# Reading a nanobody's interface with an ester cyclase

The target was an ester cyclase from Actinomycetes, possibly a single domain of it: MTPVLKRLLDLWQRPVVAGPDAEAAFREVYADPVTVNGTPMSVADLVQRARMLQGAFTELRMEVVHDYELPSRIVVAFFMHGRHTGPLVTTAGTVPATGRQVTQRITDILTLTDGRISDIWVISDDLGLLQQLDAVRLA

The starting nanobody was: QVQLVESGGGLVQAGDSLRLSCAASGRTFSLAAMGWFRQAPGKERERVASIGPDGISTDYADSVKGRFTISRDNAKRTLYLQMNTLKPEDTAVYYCAALTLTWKPYWGQGTQVTVSS

Predicted structure:
């Protein structure tokens, strides 16, 4: 596992520190801006997303299944484990806390520029997550 | 479901002000980080400003700092962008976006702002 990948996992599975130190920690890993699935995001935006994630789940743990280092790229496949203890905000709506333990499959393709992540192509199994929370049905 | 509808765009002269609004449907508005983005013809969409769910944590692109102010009214489920001292370079379609945990922003349809010299 590369050092960048280790730092990335720490940032997302540990509680986000209060105050401006959060952005400094994220800037050690990410370019500012960083492109996420075609959308330019700031480090401040990623910190807000990380806070929302920690607000939705406790007991967060990332379990790496595959990691591949390529020139200026990392491909990582992992499970996000957590307990759903707060509001989960999605494009389909918000799921109030259920107390359920969940596991979500996620794959990232990361592009590095000057040692920092500058592009994230991410696929997450959002349907699987919502099914575990009993929060979806077919229309 | 999150639905976002922008309004307040128009044609103005350099130095003028405009206020954009983004009406959100659904109960999720107060829990989401929100942002404004813009896209000029032939250019990539760029980030303008963002605001956390509490309405306090804000961040601005360098090109708009000191001129634009993002705000939100969670009771009215409305996001605002106050744009002062407009420049021709601010001409773009402006999009409201909700930042969610599904790694995909939810986009409005956009509102055109045109700043003539």
């Amino acid at each position: 596992m590369t050092p960048v990948l280790k730092r990335l996992l720490d940032l997302w599975q540990r509680p986000v520190v209060a105050g401006p130190d959060a952005e400094a920690a994220f800037r050690e890993v990410y370019a500012d801006p960083v492109t996420v699935n075609g959308t330019p995001m700031s480090v401040a935006d990623l910190v807000q997303r990380a806070r929302m994630l920690q607000g939705a789940f406790t007991e967060l743990r990332m379990e790496v299944v595959h990691d591949y280092e390529l020139p200026s790229r990392i491909v990582v496949a992992f499970f996000m484990h957590g307990r759903h203890t707060g509001p989960l905000v999605t494009t389909a709506g918000t799921v109030p806390a259920t107390g359920r333990q969940v596991t979500q499959r996620i794959t990232d393709i990361l592009t590095l520029t000057d040692g920092r992540i500058s592009d994230i192509w991410v696929i997450s199994d959002d349907l699987g997550l919502l099914q575990q929370l009993d929060a979806v049905r077919l229309a | 479901q999150v639905q976002l509808v922008e309004s307040g765009g128009g044609l103005v002269q350099a130095g003028d002000s405009l206020r954009l609004s983004c009406a959100a449907s659904g109960r999720t508005f107060s829990l989401a980080a929100m942002g404004w983005f813009r896209q000029a013809p032939g250019k990539e969409r760029e980030r303008v400003a963002s605001i956390g769910p509490d309405g306090i944590s804000t961040d601005y692109a360098d090109s708009v700092k000191g001129r634009f102010t993002i705000s939100r009214d969670n009771a009215k489920r409305t996001l605002y962008l106050q744009m002062n001292t407009l420049k021709p370079e601010d001409t773009a379609v402006y999009y409201c976006a909700a930042l969610t945990l599904t790694w995909k922003p939810y986009w409005g349809q956009g509102t055109q702002v045109t700043v003539s010299s």

At the site, a target helix presented Asp45, Gln48, Arg49, Met52 and Leu53, flanked by Thr39 to Ser42 and by Pro87 to Thr94. The nanobody met it with all three CDR loops and part of its framework.

Nothing here was measured: both the structures and the binding outcomes were computed. Numbering runs sequentially along each chain, and each mutant was built on the best design so far, the current lead.

## T102L

T102L, in CDR3, decreased predicted affinity. Leucine touched the target's Thr90 and Asp126 just as threonine had, but may have suited these polar neighbors less well. Elsewhere, the binder's Leu31 and Ser57 lost contacts.

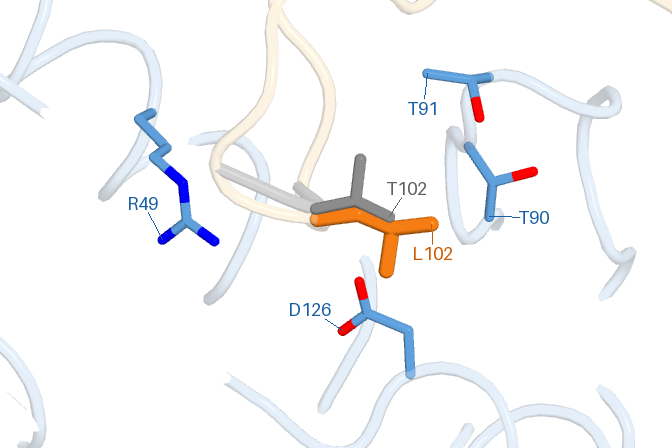
T102L near target Arg49, Thr90, Thr91 and Asp126, with the old side chain gray, the new one orange and target residues blue. These views use one predicted model apiece and draw its polar contacts as dashes; some don't hold up in repeat predictions, and the text doesn't count them.

## L31Y

With L31Y, in CDR1, predicted affinity increased. Tyrosine gave up leucine's contact with target Val89 but kept Pro87 and Thr94, while the binder's Thr28 gained a hydrogen bond to the Thr94 backbone. Aromatic rings often sit well against proline, which may explain the gain. This mutant became the current lead.

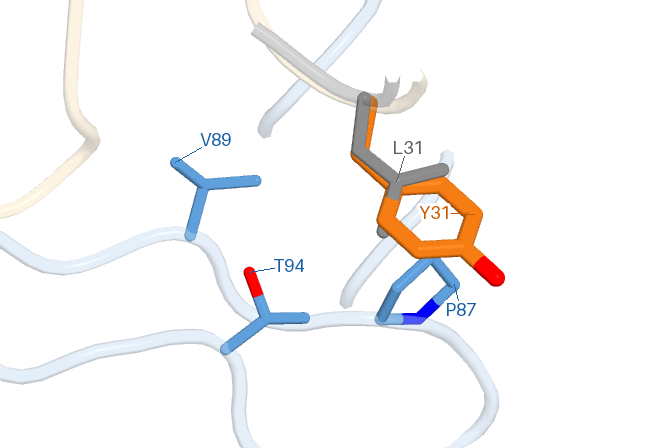
L31Y with target Pro87, Val89 and Thr94.

## P105K

P105K, in CDR3, brought a large decrease in predicted affinity. Proline had rested against target Thr39, whereas lysine formed a salt bridge with Asp45. The binder's Thr28 and Phe37 also lost contacts. Perhaps the new charge pair could not make up for losing proline's restraint on the loop.

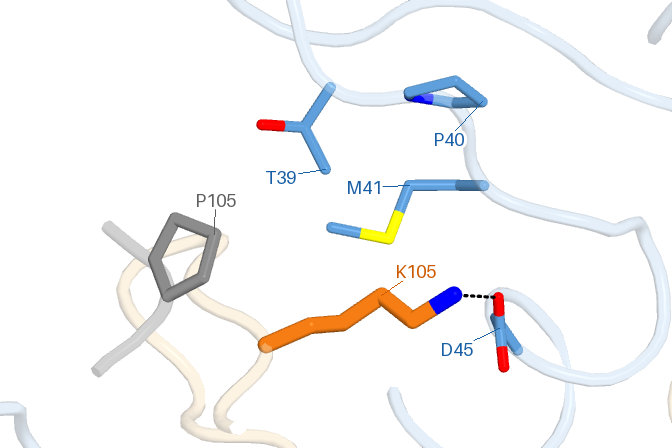
P105K with target Thr39, Pro40, Met41 and Asp45.

## T100P

Predicted affinity decreased with T100P, in CDR3. Proline kept threonine's contacts with target Val89 and Thr90 and made a backbone hydrogen bond to Arg49, but lost Thr91. Next door, the binder's Leu99 came away from Met41 and Arg49, suggesting that the rigid ring disturbed the loop's fit.

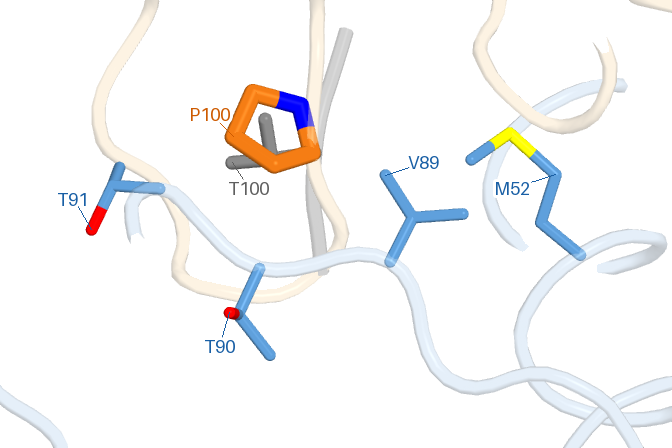
T100P with target Met52, Val89, Thr90 and Thr91.

## S50I

S50I, in CDR2, sharply decreased predicted affinity. Serine had hydrogen-bonded to target Asp45; isoleucine merely lay against Asp45 and Gln48. Covering a carboxylate while removing its partner was probably costly. The binder's Arg47 also lost its packing against Met41 and Ser42.

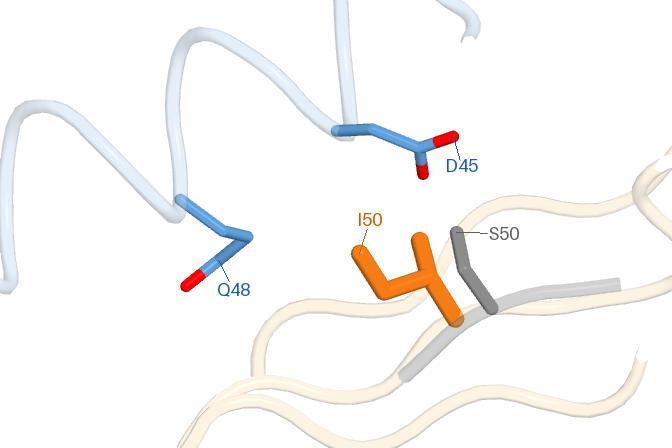
S50I with target Asp45 and Gln48.

## P53R

For P53R, also in CDR2, the decrease in predicted affinity was large. Proline had only grazed target Gln48, and the mutant could not be placed reliably. So faint a contact explains little, and proline may have mattered for the loop's shape.

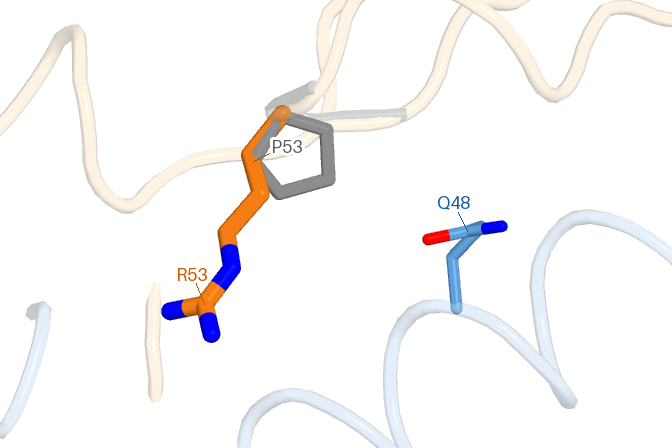
P53R near target Gln48, with the mutant laid onto the earlier design's pose.

## S57K and L101Y

Together, S57K in CDR2 and L101Y in CDR3 decreased predicted affinity steeply. Lys57 lost serine's hydrogen bond to target Gln48. Tyr101 kept leucine's backbone bonds to Arg49 and Val89, but traded packing against Arg49 and Met52 for target Met80, Gln104 and Leu129. Either the lost bond or the bulkier ring could have been responsible.

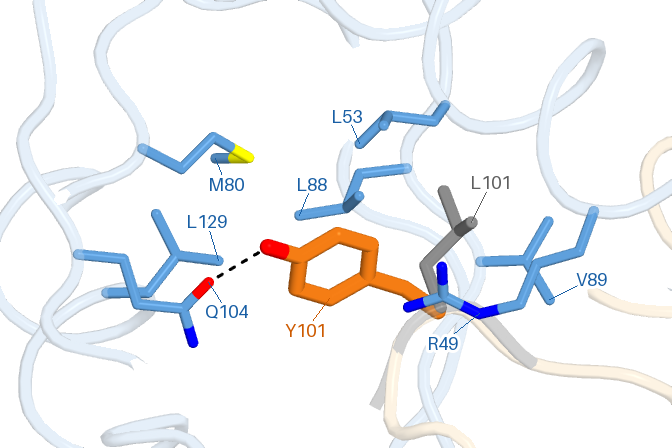
L101Y with target Arg49, Leu53, Met80, Leu88, Val89, Gln104 and Leu129.

## L99I

L99I, in CDR3, left predicted affinity about the same. Isoleucine stayed against target Arg49 but lost Met41, and the binder's Thr28 lost its bond to the Thr94 backbone. Neither contact seemed essential. The current lead kept leucine.

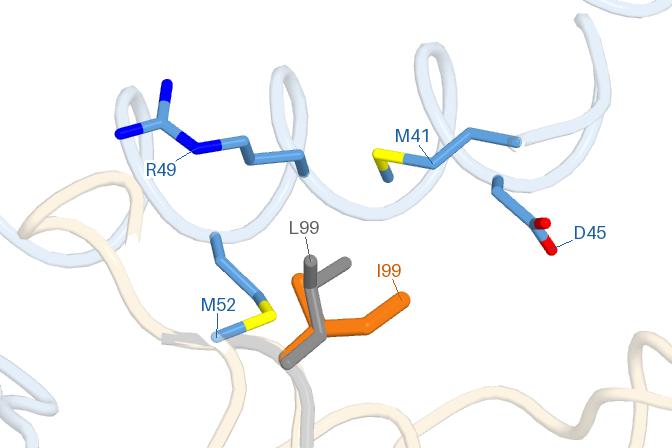
L99I with target Met41, Asp45, Arg49 and Met52.

## Y31D and L101P

Combining Y31D with L101P greatly decreased predicted affinity. No trustworthy binding arrangement emerged. Aspartate removed the ring that had met target Pro87 and Thr94, while proline lacks the amide hydrogen that Leu101 may have used to pair with Val89. Their effects could not be separated.

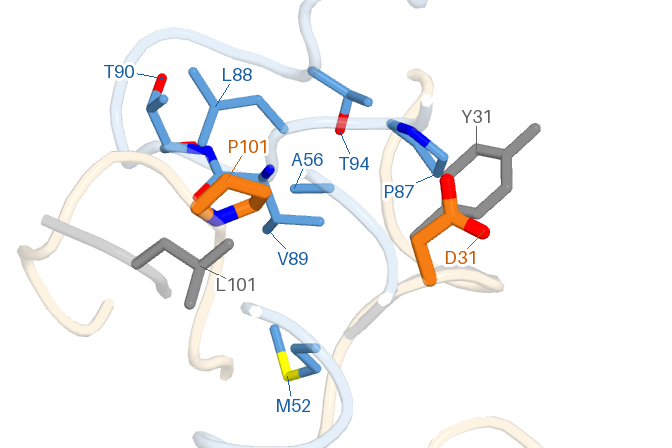
Y31D and L101P laid onto the earlier design's pose, with target Met52, Ala56, Pro87 to Thr90 and Thr94.

## W103R

Predicted affinity was essentially unchanged by W103R, in CDR3. Tryptophan had touched target Trp12, Val36, Arg49 and Val122, with a backbone bond to Asn37. Arginine kept only the Val122 packing and put a positive charge near Arg49. The big ring apparently contributed less than its contacts suggested. The mutation was not carried forward.

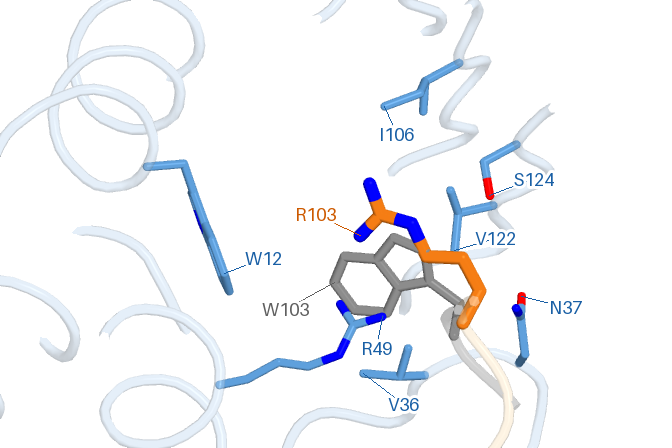
W103R with target Trp12, Val36, Asn37, Arg49, Ile106, Val122 and Ser124.

## T28H and L101I

T28H in CDR1, paired with L101I, decreased predicted affinity. Histidine touched target Thr94 without threonine's hydrogen bonds. Ile101 preserved leucine's backbone bonds and its contacts with Met52, Leu53 and Leu88, but no longer lay against Arg49. Either mutation might have accounted for the decrease.

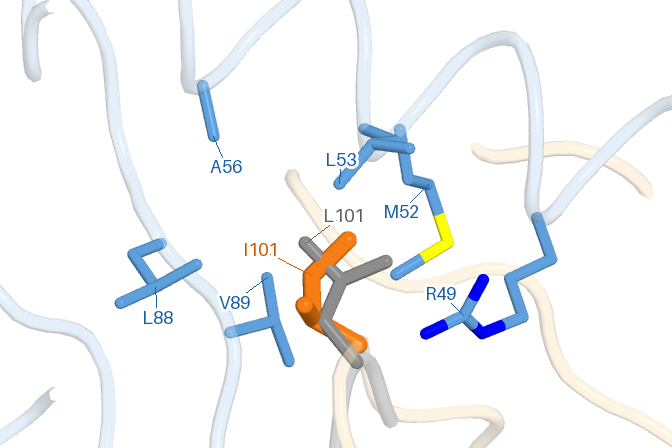
L101I with target Arg49, Met52, Leu53, Ala56, Leu88 and Val89.

## P105L

Under P105L, predicted affinity decreased dramatically. Where proline had met target Thr39, leucine's contacts were unknown, because the modelled complex was too uncertain. With both a charged and a nonpolar replacement faring poorly, proline's backbone geometry looked like the important feature.

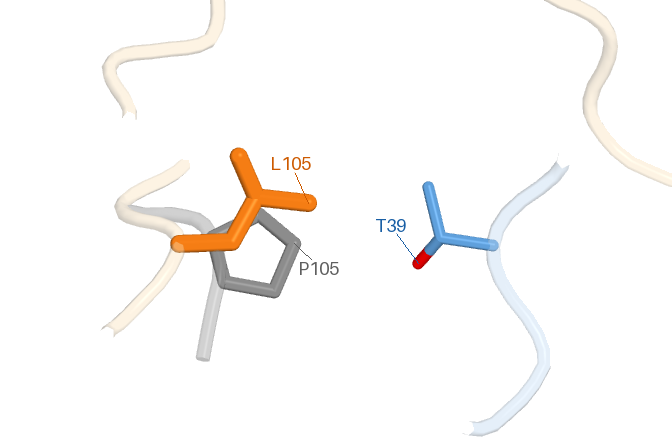
P105L near target Thr39, with the mutant laid onto the earlier design's pose.

## T28N and T100F

A large decrease in predicted affinity followed T28N with T100F. The mutant had no dependable placement on the target. Thr28 had bonded to target Thr94, and Thr100 had fitted against Val89, Thr90 and Thr91. Phenylalanine may have crowded that stretch, but neither mutation was tested alone.

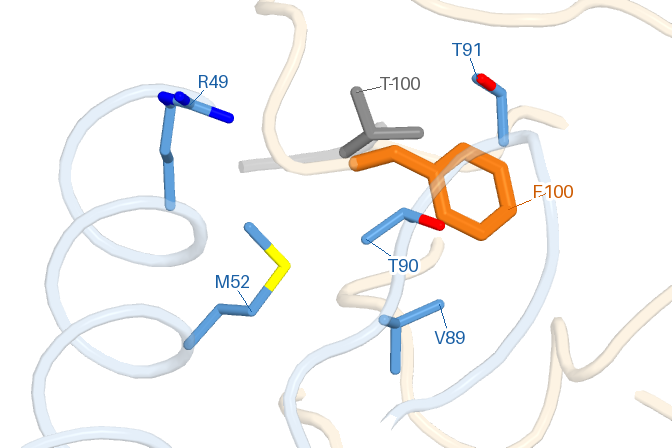
T100F with target Arg49, Met52, Val89, Thr90 and Thr91.

## W103D and Y106L

W103D and Y106L, both in CDR3, greatly increased predicted affinity. Asp103 shed tryptophan's packing against target Trp12, Val36 and Arg49, but kept Val122 and the backbone bond to Asn37. It added contact with Ile123, a hydrogen bond to the Ser124 backbone, and one from its own backbone to Asp126, despite their like charges. Leu106 only brushed Thr91, where tyrosine had rested.

The backbone bond to target Arg49 also shifted from the binder's Leu101 to Thr102. The loop may have settled into a better hydrogen-bonded fit, though neither mutation can be credited alone. This mutant became the current lead.

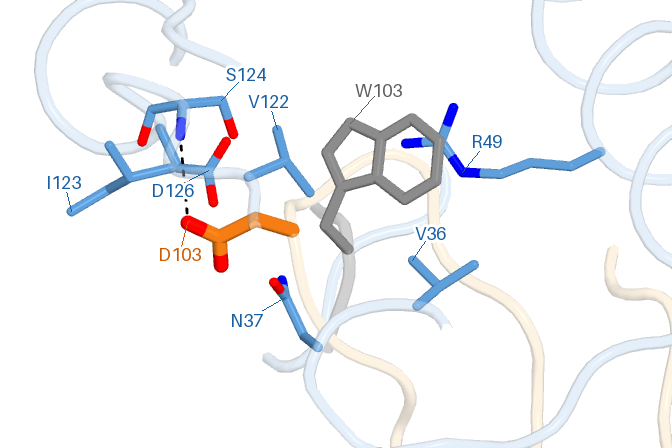
W103D with target Val36, Asn37, Arg49, Val122, Ile123, Ser124 and Asp126.

## L101T

L101T decreased predicted affinity. Threonine kept target Leu53, Leu88 and the backbone pairing with Val89, even adding a hydrogen bond there, but lost Arg49 and Met52. The binder's Asp103 also lost its bond to Asp126. A short, polar side chain probably filled this largely nonpolar patch less well than leucine.

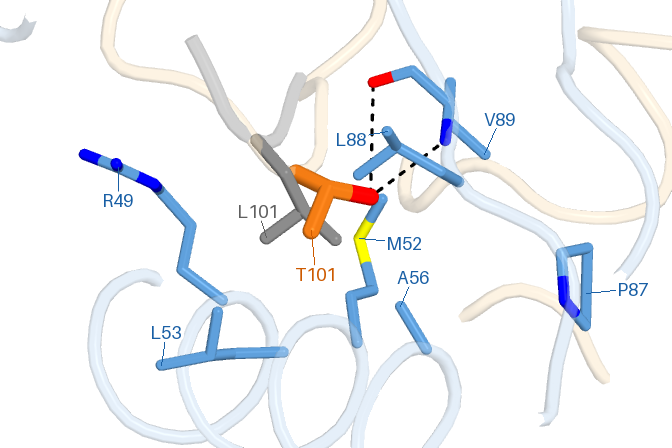
L101T with target Arg49, Met52, Leu53, Ala56, Pro87, Leu88 and Val89.

## What the predictions favor

The best design overall carried L31Y, W103D and Y106L: QVQLVESGGGLVQAGDSLRLSCAASGRTFSYAAMGWFRQAPGKERERVASIGPDGISTDYADSVKGRFTISRDNAKRTLYLQMNTLKPEDTAVYYCAALTLTDKPLWGQGTQVTVSS

Its interface was modelled with confidence, and its predicted affinity was far above that of the start.

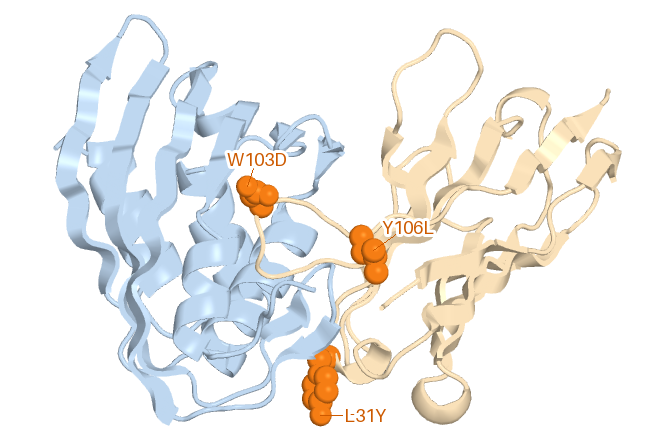
The final complex, with the target pale blue, the binder pale orange and side chains that differ from the start as orange spheres.

CDR3 carried much of the interface. The predictions favored leucine at binder position 101, against target Arg49, Met52, Leu53 and Leu88, with its backbone paired to Val89. On either side, they favored small, polar threonines at 100 and 102, while position 99 accepted leucine or isoleucine. Position 103 did not need an aromatic ring: aspartate, bonding to the target's Ser124 backbone, did best, though only tested alongside Leu106.

Outside CDR3, the predictions favored tyrosine at binder position 31 against target Pro87, and a small hydrogen-bond donor at 50 for Asp45. The binder's Arg47, salt-bridged to Asp45, and its Phe37 and Trp107, against Thr39, supported the interface but were never varied.

The changes to avoid were replacing the binder's Pro53 or Pro105, introducing proline at 100, putting nonpolar bulk at 50 or 102, and shrinking Leu101 to a polar residue. A new salt bridge or hydrogen bond did not by itself ensure higher predicted affinity.